Substitutions in a minibinder against a FeoA-like protein

The surface covered by this binder ran across several strands of the target, with a loop bearing proline and phenylalanine on one side and a helix bearing methionine and charged residues on the other. The target was a ferrous iron transporter FeoA-like domain-containing protein from Bacteroidota, and the binder was a helical protein of 92 residues.

Target sequence: MERLKLSNVANGQLVVVHAIEASDLRVKLLEMGLVEGKQLRVLYRAPFGDPMAIDVEGYVLSLRKDEAVLVDVEMQDVAQ

Starting binder sequence: GVKETIEILKGKSVKEAFKILKEYIRNELPLKPAHRAKLLRIAEESLEFFVNIEEAQAKLKKATPDVREHFRENMKTVLDWFADEILRLMAQ

Folding the sequences together gives this model.
């Protein structure tokens, strides 16, 4: 499974949360639902690339680049 | 100045902040026509980005205080980008 930072995932891609790096922001990200095993889809980005919009299993959230760099994800290699 | 004006916008709703921002870019800044057009386009697209998220969150009733604060932080980050880009373009 290819692992990336969520900040580097292309629009439209489906990923699964692997981990959130230790930081002052970790608890906030977990409380917003970014927990291990959660499926995410990157929807689109603001015009200058920051923040990004993601779908967290039906719930839309924006993440700043400094937040998304803390989220380790695995690419989903499934054509569904 | 520019930064002071942007700070005032951070306290407003998404629609009001970007309405005022567009008027500011259009009427108050010494910008070349191409730079003004670019900034106005980006302002409209940014407005759509945030309105779409705000509407999606309202439909799911997941707009807790923490989620709303996070949304506001993201809006402020984008407004700061506008302050920086305006100043950069005015220096050209």
């Amino acid at each position: 499974m290819e692992r990336l930072k969520l900040s580097n995932v292309a629009n439209g891609q489906l990923v699964v949360v692997h981990a959130i790096e230790a930081s002052d922001l970790r608890v906030k990200l977990l409380e917003m639902g970014l927990v291990e095993g959660k499926q995410l889809r990157v929807l689109y980005r603001a015009p200058f690339g920051d923040p990004m919009a993601i779908d967290v299993e039906g719930y839309v959230l924006s993440l700043r680049k400094d937040e998304a760099v803390l989220v380790d994800v695995e690419m989903q290699d499934v054509a569904q | 100045g520019v930064k002071e004006t942007i700070e005032i916008l951070k306290g407003k709703s998404v629609k009001e902040a970007f309405k005022i921002l567009k008027e500011y870019i259009r009427n108050e800044l010494p910008l070349k026509p191409a730079h003004r057009a670019k900034l106005l386009r980006i302002a409209e697209e940014s407005l759509e980005f945030f309105v779409n998220i705000e509407e999606a969150q309202a439909k799911l009733k997941k707009a807790t205080p923490d989620v709303r604060e996070h949304f506001r932080e993201n809006m402020k980050t984008v407004l700061d980008w506008f302050a920086d880009e305006i100043l950069r373009l005015m220096a050209q």

The binder's third helix lay against the strands and the loop containing target Pro47 and Phe48. Its fourth helix reached from target Lys28 and Met32, past Ser62 and Arg64, to the same loop. All structures and shifts in binding were computed, and none was checked by experiment. Each mutant was made from the working design, meaning the best sequence so far, and compared with it.

F49S greatly reduced predicted binding. Binder Phe49, on the third helix, had nestled among target Tyr44, Arg45, Ala46, Pro51, Met52, Ala53 and Ser62. With serine there, the binder could not be placed reliably on the target, probably because a small polar group could not replace the buried ring.

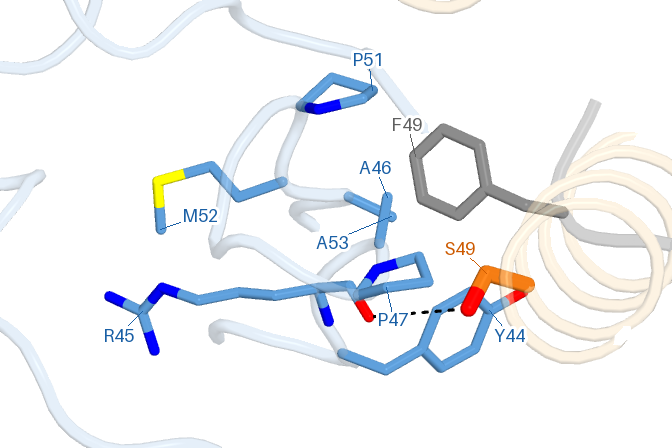
F49S, with the old side chain in gray, the new one in orange and target residues, including Tyr44, Pro51 and Ala53, in blue. Only one of the repeated predictions is pictured each time, with dashes for its possible hydrogen bonds; the text follows the consensus of the predictions, so the two can differ.

F82I improved predicted binding by a wide margin. On the fourth helix, Phe82 had made no consistent contact, whereas isoleucine rested against target Phe48. Neighboring binder Trp81 also gained a contact with target Asp50. The smaller, branched side chain seemed to fit better beside this loop, and the mutant became the working design.

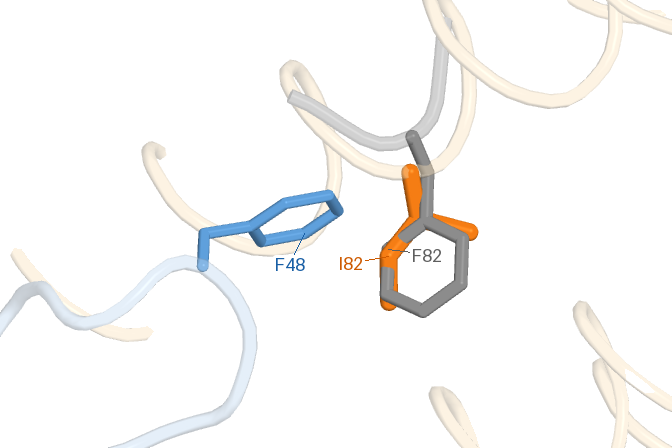
F82I beside target Phe48.

Together, A56L, A63L and V67I sharply reduced predicted binding. Binder position 56 still touched target Val60, and loop position 63 still had no stable partner. Position 67, on the fourth helix, exchanged packing against target Tyr59 for a glancing contact with Met32. That loss may have mattered, but the combination did not isolate it.

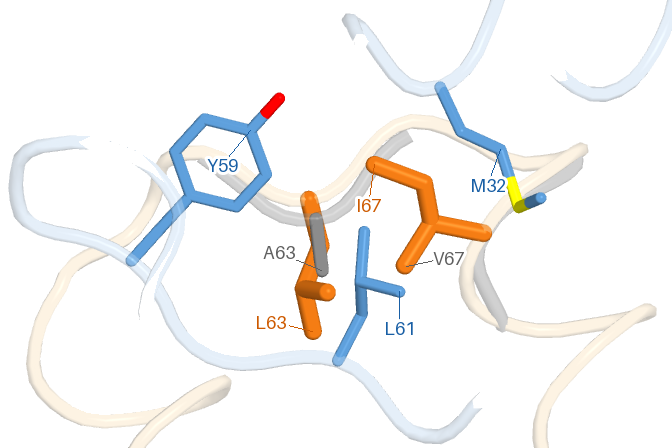
V67I and A63L with target Met32, Tyr59 and Leu61.

With I82Y, predicted binding was greatly reduced. Tyrosine lost the contact with target Phe48, and binder Trp81 lost target Asp50, although binder Thr77 gained target Arg64. Both aromatic residues at position 82 had thus failed to engage the loop, which suggested a problem of shape. Ile82 stayed.

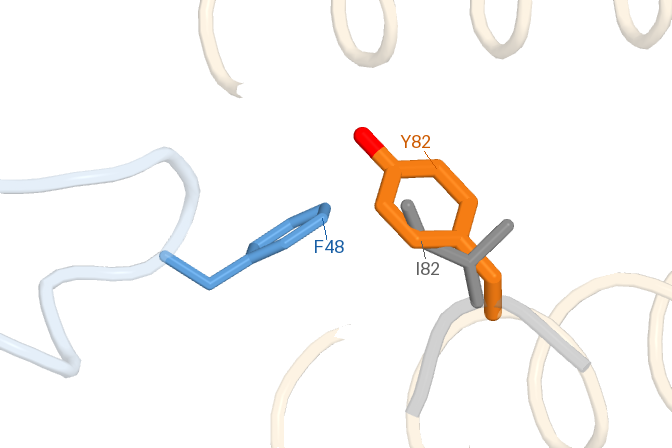
I82Y beside target Phe48.

A63L alone left predicted binding essentially unchanged. Alanine in this binder loop had no regular contact, and leucine only grazed target Tyr59. The earlier triple mutant had therefore probably suffered from A56L, V67I or their combination. The working design kept Ala63.

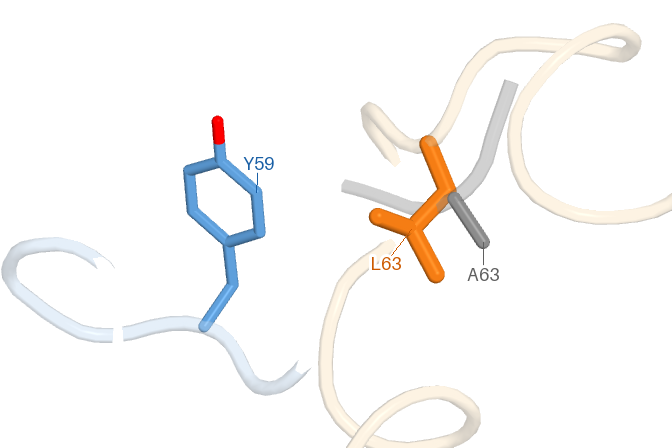
A63L near target Tyr59.

N74S reduced predicted binding severely. From the fourth helix, Asn74 had formed hydrogen bonds to the backbone and side chain of target Ser62, and had both bonded to and leaned on target Arg64. Serine kept only the bond to the Ser62 side chain. An amide can donate and accept hydrogen bonds through separate atoms, an arrangement the shorter serine apparently could not match.

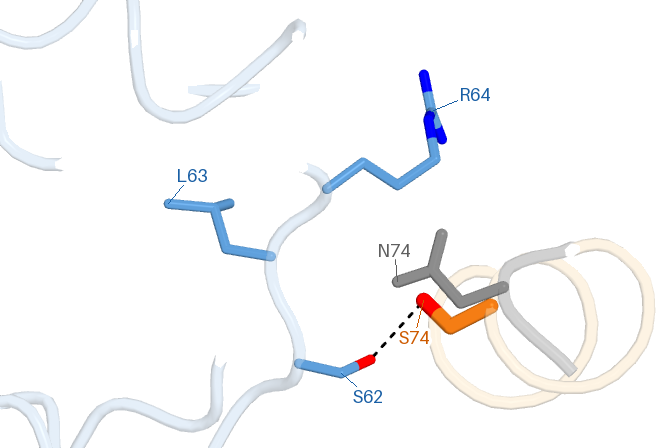
N74S with target Ser62, Leu63 and Arg64.

F49I brought a large reduction in predicted binding. The binder again had no dependable position on the target, leaving no new contacts to interpret. Since isoleucine is also nonpolar, the site between target Tyr44 and Pro51 appeared to need the flat shape and reach of phenylalanine as well as its hydrophobicity.

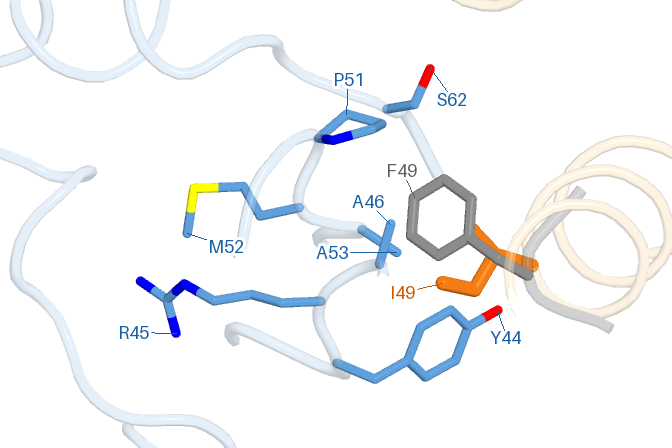
F49I among target Tyr44, Pro51, Ala53 and Ser62.

D66L improved predicted binding. Asp66, on the fourth helix, had placed its negative charge close to target Glu31. Leucine instead lay against target Lys28, Glu31 and Met32. It plausibly both relieved repulsion and added nonpolar contact, since even charged side chains have carbon stems to pack against. The substitution joined F82I in the working design.

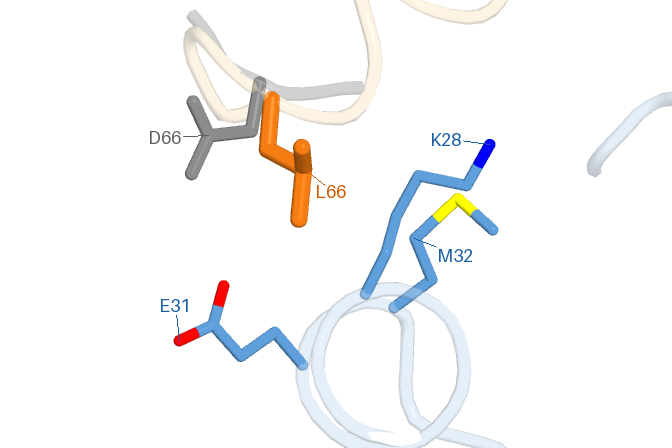
D66L with target Lys28, Glu31 and Met32.

Combining E45L, F49W and A56M on the third helix greatly reduced predicted binding. All three positions kept their target partners. Elsewhere, binder Ile42 lost target Pro47 and binder Ile53 lost target Ser62, while binder Asn74 gained target Pro51. Added bulk may have shifted the helix, but no single substitution could be blamed.

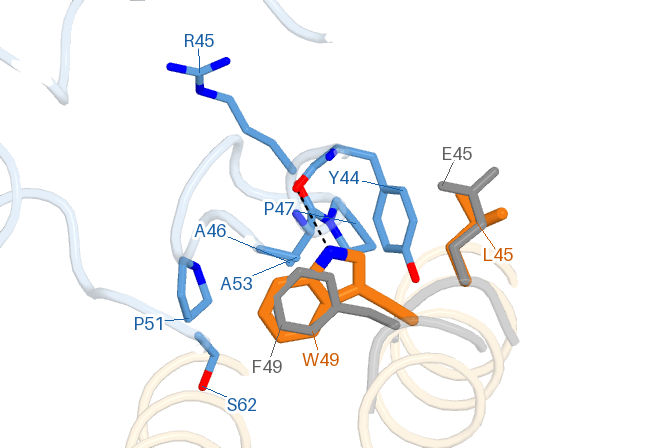
F49W and E45L near target Tyr44, Pro47 and Pro51.

The mutant carrying F49Y, H70Q and I82L had reduced predicted binding. Binder Tyr49 kept the ring's contacts and added hydrogen bonds to target Ser62 and the Met52 backbone. Binder Gln70 added a bond to target Lys28, and Leu82 still met target Phe48. These contacts did not explain the decline, although in general a new hydrogen bond must repay the cost of taking its partners out of water.

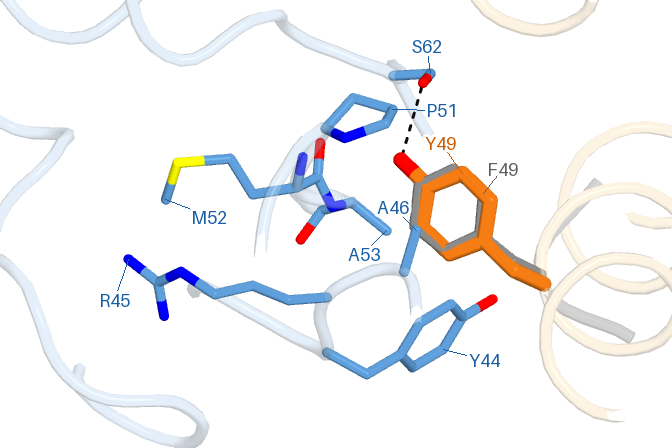
F49Y among target Tyr44, Pro51, Met52 and Ser62.

K62Y made no appreciable difference to predicted binding. Lys62, in the binder loop, had only brushed target Tyr59, and tyrosine found no lasting contact. There seemed to be little to lose here, and the lysine was retained.

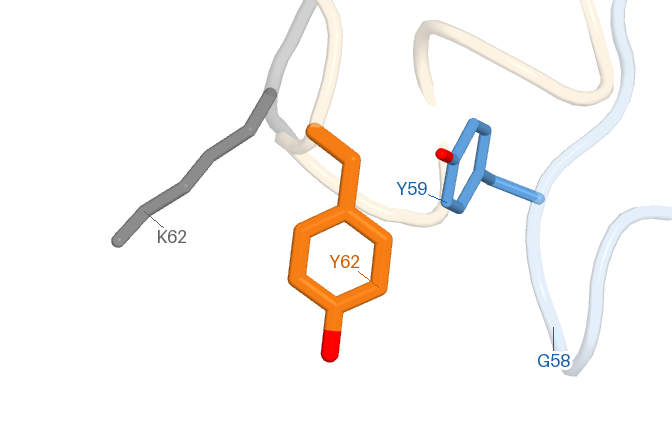
K62Y near target Gly58 and Tyr59.

Q57N, F71N and W81M together improved predicted binding. On the third helix, Asn57 preserved a hydrogen bond to the backbone of target Val60 and added packing against that residue. On the fourth, Phe71 had lacked a steady partner, whereas Asn71 bonded to the backbones of target Val60 and Ser62 and to the Ser62 side chain. Binder Met81 touched target Phe48 and Asp50, as tryptophan had.

Nearby contacts shifted too. Binder Asn52 met target Tyr44 and binder Lys62 met target Gly58 and Tyr59, while binder Ile53, Ala56 and Leu60 lost target Ser62, Val60 and Tyr59, respectively. The bonds from Asn71 to the strand offered an attractive explanation, but that substitution was never tested alone. All three were carried forward.

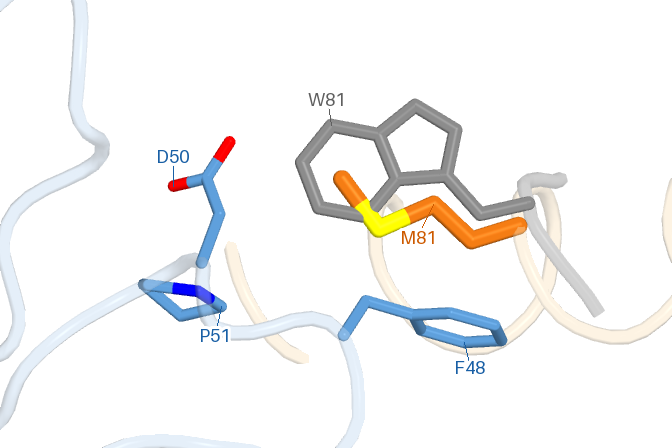
W81M with target Phe48, Asp50 and Pro51.

N74L reduced predicted binding. Leucine fitted against target Pro51, Ser62, Leu63 and Arg64, but its side chain could not make asparagine's hydrogen bonds to Ser62. Binder His70 gained a bond to that serine's backbone, while binder Ser46 and Asn52 lost target Pro47 and Tyr44. As with N74S, the result suggested that the amide was hard to replace.

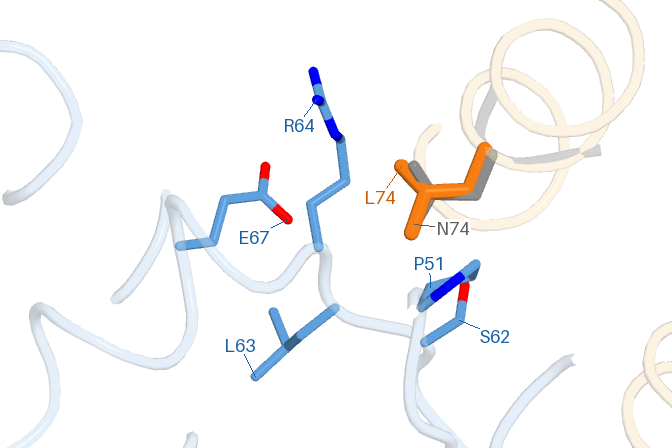
N74L with target Pro51, Ser62, Leu63 and Arg64.

After M81K, predicted binding was about the same. Lysine traded methionine's packing against target Phe48 and Asp50 for a salt bridge to Asp50, and binder Ile82 lost touch with Phe48. The gain and losses may have canceled out. Met81 remained in the working design.

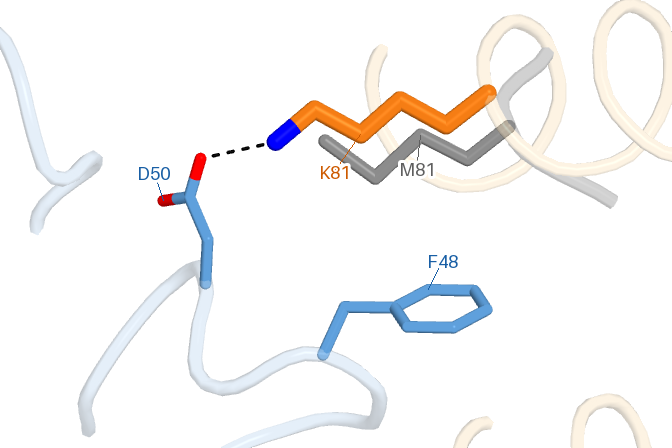
M81K beside target Phe48 and Asp50.

When E45D, V67A and N74L were combined, predicted binding was strongly reduced. Binder Asp45 still touched target Pro47, and Leu74 again replaced hydrogen bonds with packing. Binder Val67 had contacted target Met32, Tyr59 and Leu61, but alanine reached only Tyr59, and binder Lys62 lost target Gly58 and Tyr59. The decline exceeded that of N74L alone, possibly because of the smaller residue at 67, though E45D could also have contributed.

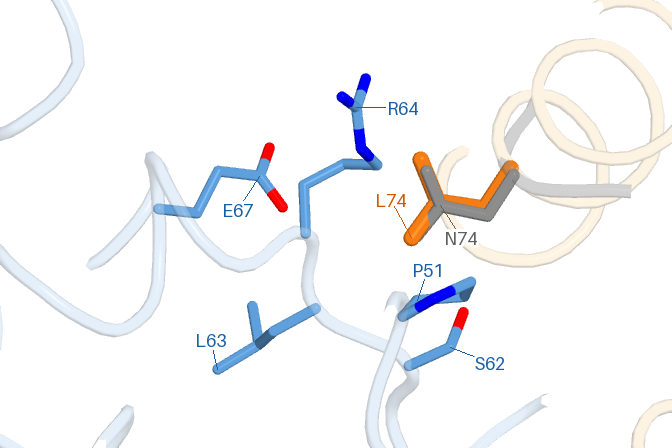
N74L in the triple mutant, with target Pro51, Ser62 and Arg64.

I53Q led to reduced predicted binding. On the third helix, Ile53 had covered target Ala53 and Val60. Glutamine kept the Val60 contact and bonded to target Ser62, but lost the alanine. A polar group seemed a poor exchange on this nonpolar patch, and isoleucine stayed.

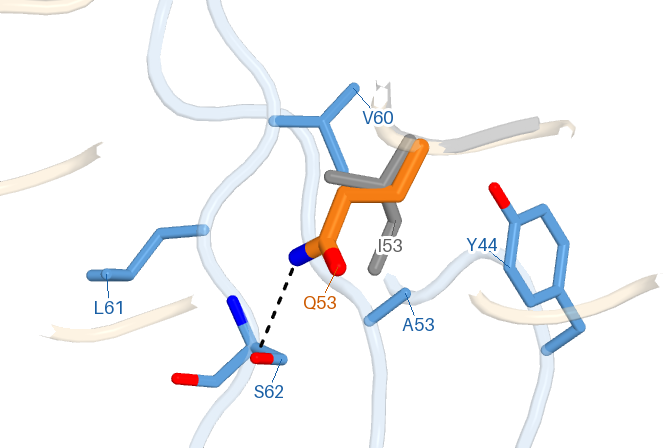
I53Q with target Ala53, Val60 and Ser62.

E85D left predicted binding effectively unchanged. At this position on the fourth helix, both glutamate and the shorter aspartate touched target Phe48, so charge and contact were preserved. The substitution was not adopted.

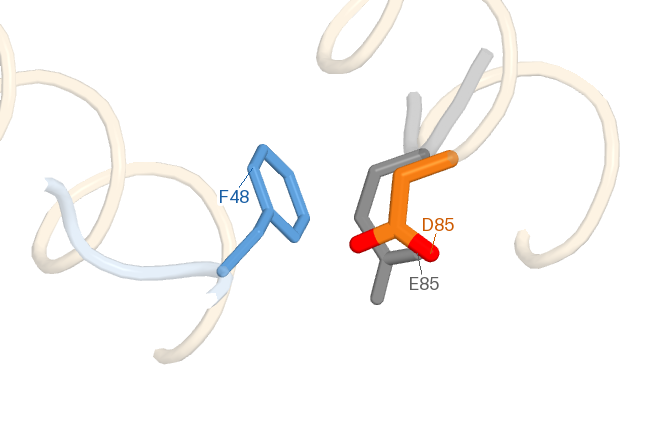
E85D beside target Phe48.

The best design overall carried Q57N, D66L, F71N, W81M and F82I. Its predicted binding was greatly improved over the start, and its interface was modeled with confidence.

Final binder sequence: GVKETIEILKGKSVKEAFKILKEYIRNELPLKPAHRAKLLRIAEESLEFFVNIEEANAKLKKATPLVREHNRENMKTVLDMIADEILRLMAQ

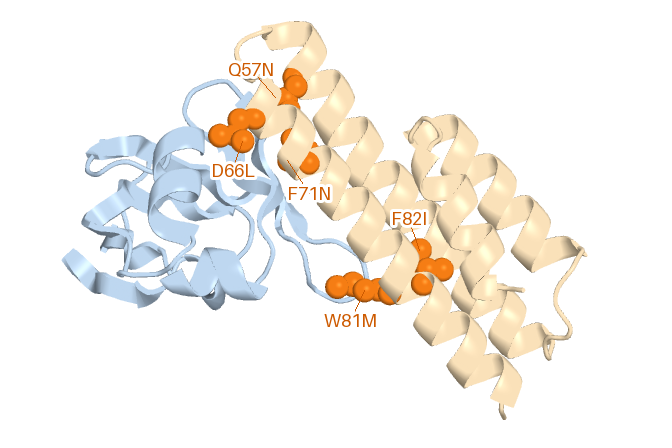
The whole final complex, with the target in pale blue, the binder in pale orange and side chains that differ from the start as orange spheres.

The predictions favored a binder with phenylalanine at 49, seated between target Tyr44 and Pro51, and isoleucine at 53 over the adjoining nonpolar patch. They preferred aliphatic residues on either flank, with Ile82 against target Phe48 and Leu66 against the target helix. Binder Val67 also appeared worth keeping, though it was changed only in combinations. Along the target strand containing Val60 and Ser62, the predictions favored short amides able to bond to the backbone: Asn74 on direct evidence, and Asn57 and Asn71 as part of a set with Met81.

Binder positions 62, 63, 81 and 85 tolerated the single substitutions tried. The choices to avoid, by these predictions, were a small or branched residue at 49, an aromatic ring at 82, a negative charge beside target Glu31, glutamine at 53, and serine or leucine in place of the amide at 74.